# Reading a nanobody interface with SecB

The target was the preprotein translocase subunit SecB from Thermotogae.

Target sequence: MNRVEQAILQMKRYLIKEFCFSYTPVQNEIVISIELGRETKIIEEDGKKNCLLELTLTAFGRADETDYLTIKASMEGVFECQETLEEKALEKMVAESGTSILLPVLRAAILSFTGQAGLTPPIVIPLMNPRFSSEAEKQ

Starting nanobody, numbered sequentially rather than by an antibody scheme: QLQLVESGGGLVQAGGSMRLSCAASGSVIFDEAGWHRQAPGKQRELVAAIRDDKTKYDDSVKGRFTISRDNTKNTVYLQMNSLKVEDTAVYYCARVYSRGNIDRIYWGQGTQVTVSS

Predicted starting complex, target first:
Amino acid sequence: MNRVEQAILQMKRYLIKEFCFSYTPVQNEIVISIELGRETKIIEEDGKKNCLLELTLTAFGRADETDYLTIKASMEGVFECQETLEEKALEKMVAESGTSILLPVLRAAILSFTGQAGLTPPIVIPLMNPRFSSEAEKQ
Amino acid sequence: QLQLVESGGGLVQAGGSMRLSCAASGSVIFDEAGWHRQAPGKQRELVAAIRDDKTKYDDSVKGRFTISRDNTKNTVYLQMNSLKVEDTAVYYCARVYSRGNIDRIYWGQGTQVTVSS
Repeated sequence: MNRVEQAILQMKRYLIKEFCFSYTPVQNEIVISIELGRETKIIEEDGKKNCLLELTLTAFGRADETDYLTIKASMEGVFECQETLEEKALEKMVAESGTSILLPVLRAAILSFTGQAGLTPPIVIPLMNPRFSSEAEKQ
Repeated sequence: QLQLVESGGGLVQAGGSMRLSCAASGSVIFDEAGWHRQAPGKQRELVAAIRDDKTKYDDSVKGRFTISRDNTKNTVYLQMNSLKVEDTAVYYCARVYSRGNIDRIYWGQGTQVTVSS
């Protein structure tokens, strides 16, 4: 029985560093675009090497030449691996698996805020890692 | 700013055909493109994707849907044939640009496809 399987990668902590939102209602249809950036960094804590992942999300909605909706959010998470890995291997694992852990948090924050702000419909950030974006999804 | 413009959706009879288009502004060359769909009450699911010359399809659409792209127009297409009522959903275009440890993923706002019996 294994209701929760301990992952090799564990998140020690996270925080949202920035959340900015601006919306001017407009009757014209706006085109919404979402950009996700991510970056990793090795950090040393108590003699152990951990990996920091920073996610930055920008969403904007534009009609004609004017932006009517802007969201900018950033967050970071600190991850440790239960096995000793080389730094490049740790960063790669955090970039892939760490994003899967952090992105749902950011997605929920944006959905909740835009819903409470009265957007109809609220903004739902889709999954940012398509099925075939990695070698593990080849089928 | 980069924008994705989706077009081609609407109402169609079962057994019919429809072509969706997703044009990206500017001259950025994307590594991957794909189409996802979300039916009422269901989770968003991958429909078709293209990376380089390789394609991938959900089993439910194989043989009926074809993803393609025209790099001269920076446009990705989804040709949908032999449409079924269960294909009714909002269809979303996604485009991916990656360099090093930086990914940029762009989503369109979706276009409704409704298949009537």

All structures and binding effects described here were computed, and none was measured in an experiment.

## CDR3 near target R38 and M128

The first mutant, A33R+D103Y, was predicted to be deleterious relative to the starting design, which served as the reference. Binder A33, in CDR1, had made no steady target contact, whereas D103, in CDR3, had formed a salt bridge with target R38. The mutant could not be placed confidently on the target. Losing the charge pair was a plausible cost, but it could not be separated from the effect of the bulky new arginine.

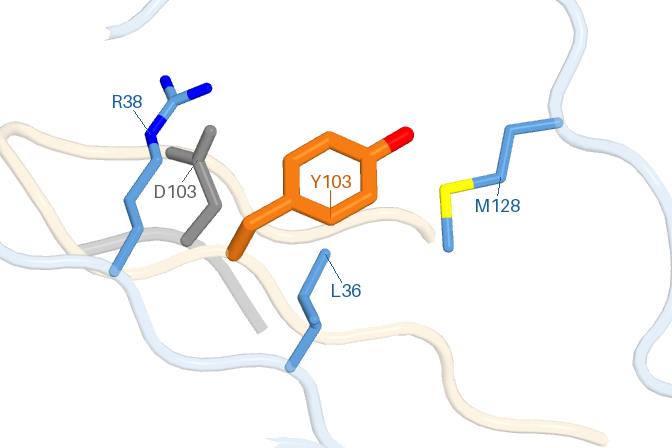
D103Y is shown near target L36, R38 and M128, with the old side chain gray, the new one orange and target residues blue. Dashes in these pictures mark polar contacts in a single prediction; the text follows the consensus of the predictions, so the two can differ.

For I105P, in CDR3, the predicted effect was strongly negative. Binder I105 had rested against target M128, a pairing of hydrophobic side chains, and no reliable pose emerged with proline. Proline offers less nonpolar reach, restricts the backbone and lacks an amide hydrogen to donate, so both packing and loop shape may have suffered.

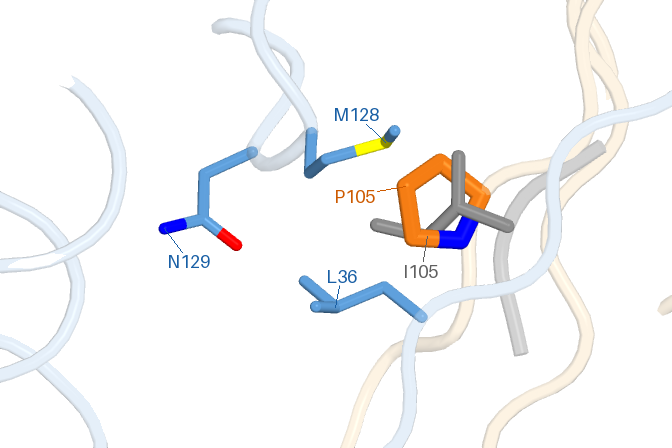
I105P is laid onto the earlier design's pose beside target L36, M128 and N129.

## Binder position 101 and target R38 to T40

N101L was predicted to be neutral. The CDR3 asparagine had only grazed target R38, E39 and T40, while leucine lay against target E91. Elsewhere, binder H36 gained contact with target M128, and binder Q109 with target V31. These extra contacts brought no predicted advantage, and the change was not kept.

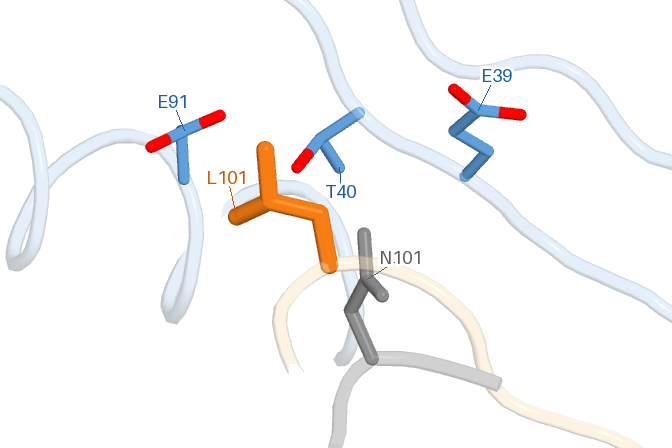
N101L is shown with target E39, T40 and E91.

At the same position, N101Q gave a predicted loss. Glutamine keeps the amide of asparagine and extends it by one carbon, yet the mutant's placement became uncertain. The light original contacts did not explain why so conservative a change should matter.

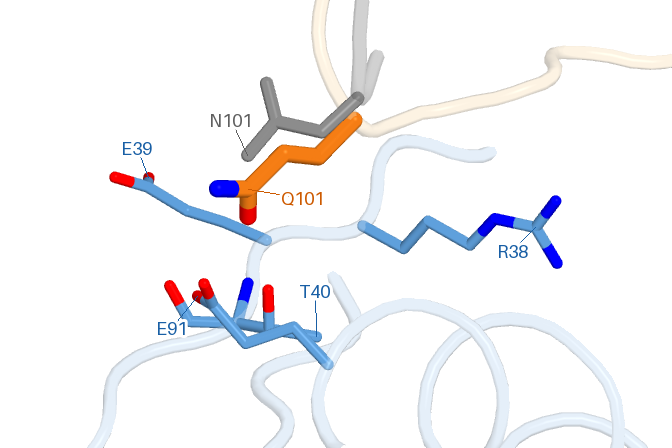
N101Q is laid onto the earlier design's pose near target R38, E39, T40 and E91.

N101W+Y106V was expected to hurt. It put a large ring at the lightly engaged position 101 and removed the CDR3 tyrosine that had leaned on target E35. No dependable pose resulted. Valine may have been too short to replace that contact, although the tryptophan could also have been responsible.

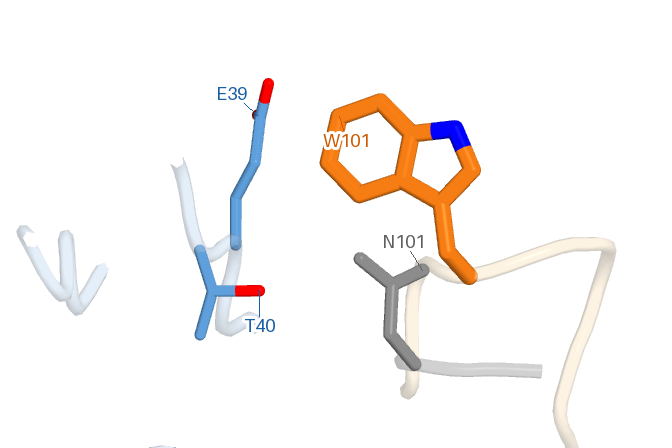
N101W is shown beside target E39 and T40.

## CDR2 at target F132 and CDR3 along E35 to R38

R51Y+D103G had a neutral predicted effect and was not carried forward. The nanobody adopted a different pose. In CDR2, R51 had touched target F132, whereas Y51 met target R131. In CDR3, the salt bridge to target R38 gave way to a backbone hydrogen bond between G103 and target L36. The salt bridge thus appeared dispensable in this setting, perhaps because the rearranged contacts compensated.

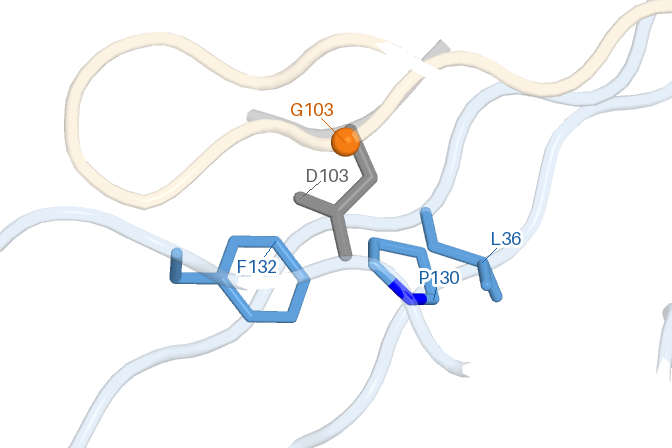
D103G is shown with target L36, P130 and F132, with the old binder laid onto the new pose.

The predicted effect of I50L+R104F was negative. Binder I50 had only brushed target F132, but R104 had both lain against target E35 and formed a salt bridge with it. The mutant lacked a trustworthy pose. Phenylalanine cannot pair with a carboxylate and may have supplied nothing in exchange, though the CDR2 change was not tested alone.

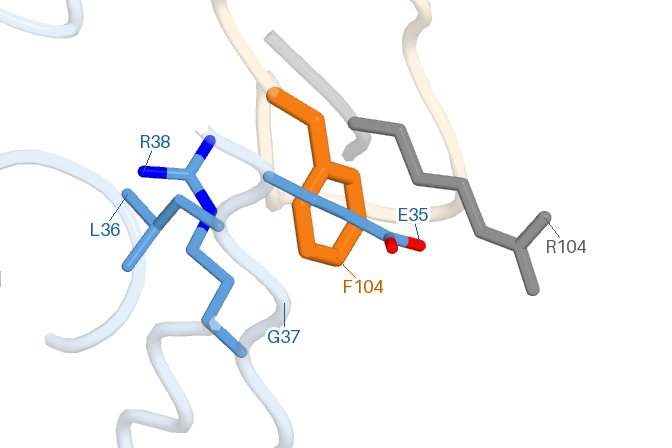
R104F is laid onto the earlier design's pose alongside target E35, L36, G37 and R38.

D103G+Y106N was predicted to be damaging. It removed both the salt bridge to target R38 and the ring against target E35, leaving the binding arrangement unresolved. Because G103 had been tolerated alongside Y51, suspicion fell on the loss of Y106, but glycine's effect could have depended on its partner change.

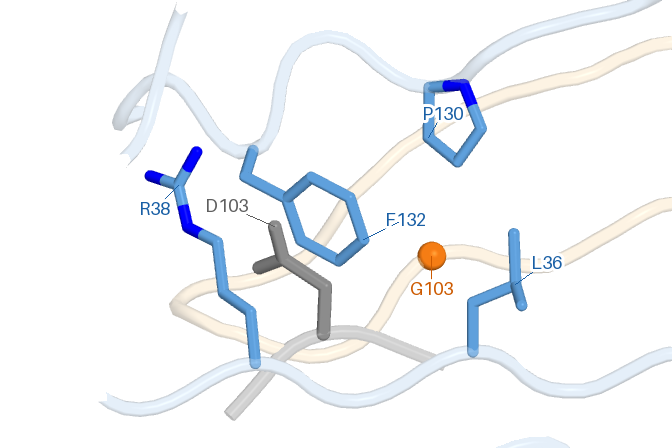
D103G is shown with target L36, R38, P130 and F132.

R104Q, made alone, produced a predicted loss. Glutamine is fairly long and polar, but lacks the positive charge that had paired with target E35, and no convincing pose was found. This suggested that arginine contributed something a neutral amide could not replace.

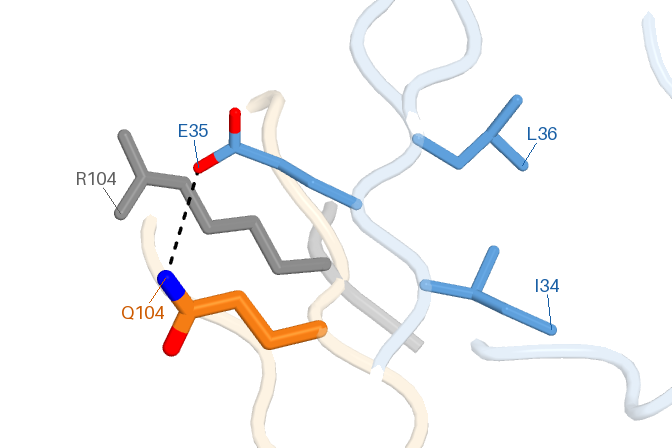
R104Q is shown near target I34, E35 and L36.

## The CDR loops and target M128 to F132

V28I+I105K was expected to hurt greatly. Binder V28, in CDR1, had no consistent target contact, while I105 had sat against target M128. The new contacts could not be assigned with confidence. Placing a charge against a nonpolar surface seemed the likelier problem, consistent with the sensitivity seen for I105P, although V28I could not be excluded.

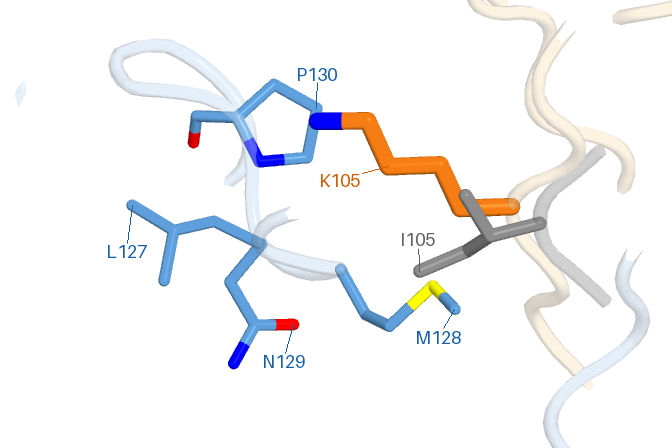
I105K is laid onto the earlier design's pose near target L127, M128, N129 and P130.

A49W+I50V, both in CDR2, was predicted to be tolerated, with no net gain. W49 contacted target F132 as alanine had, and V50 skimmed it as isoleucine had. The pose shifted, adding a backbone hydrogen bond from binder N101 to target R38 and contact between binder I102 and target E35. The interface apparently accommodated the larger ring without profiting from it, so the starting design remained the reference.

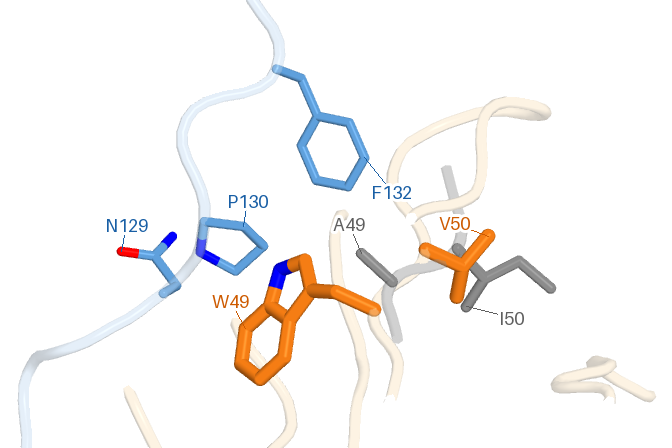
A49W+I50V is shown with target N129, P130 and F132.

A33M+D103T brought a large predicted loss. Threonine could not preserve the salt bridge to target R38, and methionine enlarged a binder residue that had made no steady contact. The pose was again uncertain. Both mutants that enlarged A33 fared poorly, which might reflect crowding within the nanobody, but both also removed D103.

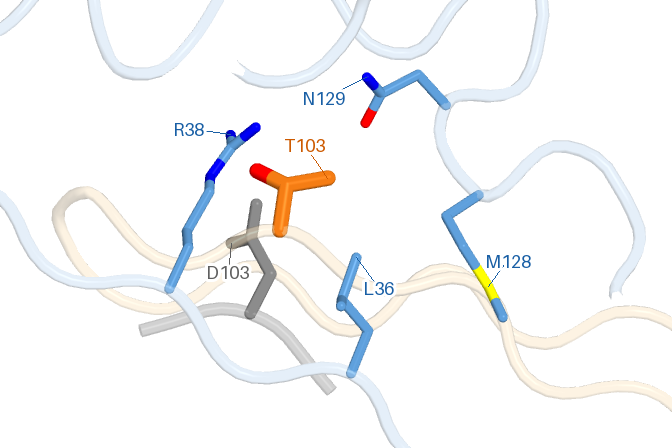
D103T is laid onto the earlier design's pose with target L36, R38, M128 and N129.

## Binder positions 104 to 106 and the target strand

R51K+R104W was predicted to be strongly beneficial and became the new reference. Binder R51 had contacted target F132, whereas K51 lay close to the like charge of target R131. W104 gave up the salt bridge to target E35 and only lightly touched E35, L36 and G37. Binder Q109, in the framework, gained packing against target V31 and S33, while binder K56 lost its contact with target F132 and binder W107 lost its contact with target P126.

These contacts did not readily explain so large a gain. Tryptophan's broad ring might suit the strand around target G37, where the lack of a side chain leaves the backbone accessible. However, the mutant containing F104 had fared poorly, so an aromatic ring was no guarantee, and neither change could be credited alone.

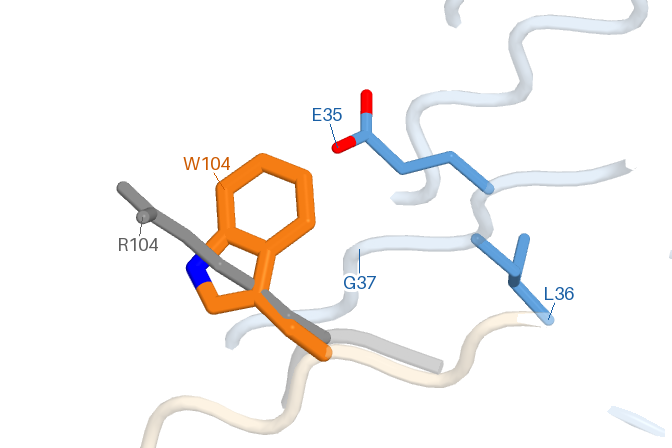
R104W is shown with target E35, L36 and G37, with the old binder laid onto the new pose.

On this new reference, Y106H had a strongly negative predicted effect. Tyrosine had rested on target E35 in the starting design, and the histidine mutant had no reliable placement. Its smaller, more polar ring may have covered the glutamate's carbon chain less well. This single change, which was discarded, supported the suspicion raised by the mutants containing V106 and N106.

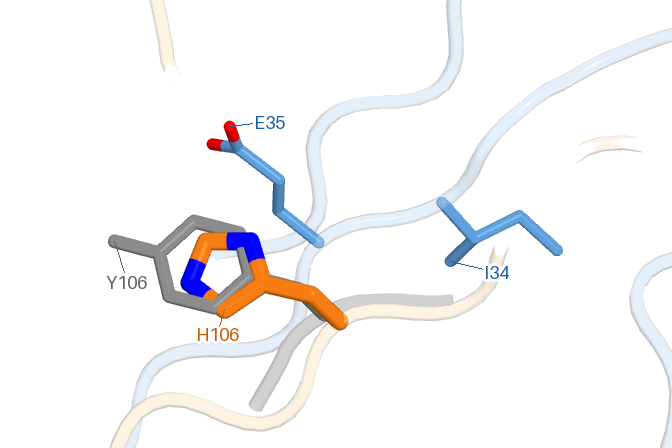
Y106H is shown beside target I34 and E35.

I105F was predicted to be advantageous and was carried forward. In the reference, binder I105 had formed a backbone hydrogen bond with target L36 and packed against L36 and P130. Phenylalanine kept these interactions and also reached target R38 and R131. A larger hydrophobic side chain probably filled the space between the target's strand and loop more fully, without proline's backbone restriction or lysine's charge.

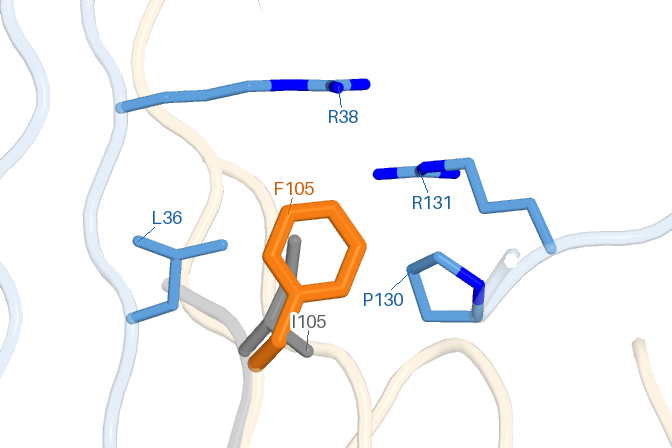
I105F is shown with target L36, R38, P130 and R131.

## The interface as a whole

The best design overall carried R51K+R104W+I105F, a large predicted gain over the start, and its interface was modelled with moderate confidence.

Final sequence: QLQLVESGGGLVQAGGSMRLSCAASGSVIFDEAGWHRQAPGKQRELVAAIKDDKTKYDDSVKGRFTISRDNTKNTVYLQMNSLKVEDTAVYYCARVYSRGNIDWFYWGQGTQVTVSS

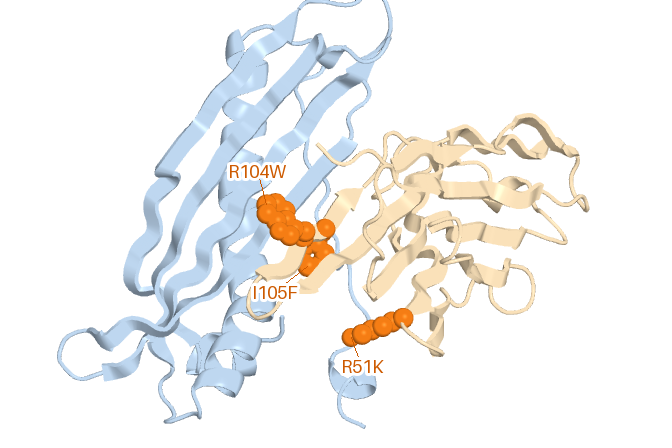
The whole final complex is shown with the target pale blue, the binder pale orange and the side chains changed from the start as orange spheres.

The predictions favored a CDR3 running alongside the target strand, with backbone hydrogen bonds from binder N101, D103 and F105 to target T40, R38 and L36, respectively, continued by framework W107 to target I34. Along this stretch, they favored a large hydrophobic ring at 105 and tyrosine at 106, against target E35. Aspartate at 103 complemented target R38, although one rearranged mutant managed without it. Tryptophan at 104, which lay over target E35 to G37 in the final model, was supported only together with lysine at 51.

Around this core, binder A49, K51 and K56 met target F132, binder W107 covered target I34, M128 and P130, and binder Q109 touched target V31 and S33. Extra bulk at binder positions 49 and 101 offered no evident benefit. The predictions argued against proline and probably charge at 105, smaller replacements for Y106, glutamine at 101 or 104, and enlarging A33 while giving up D103.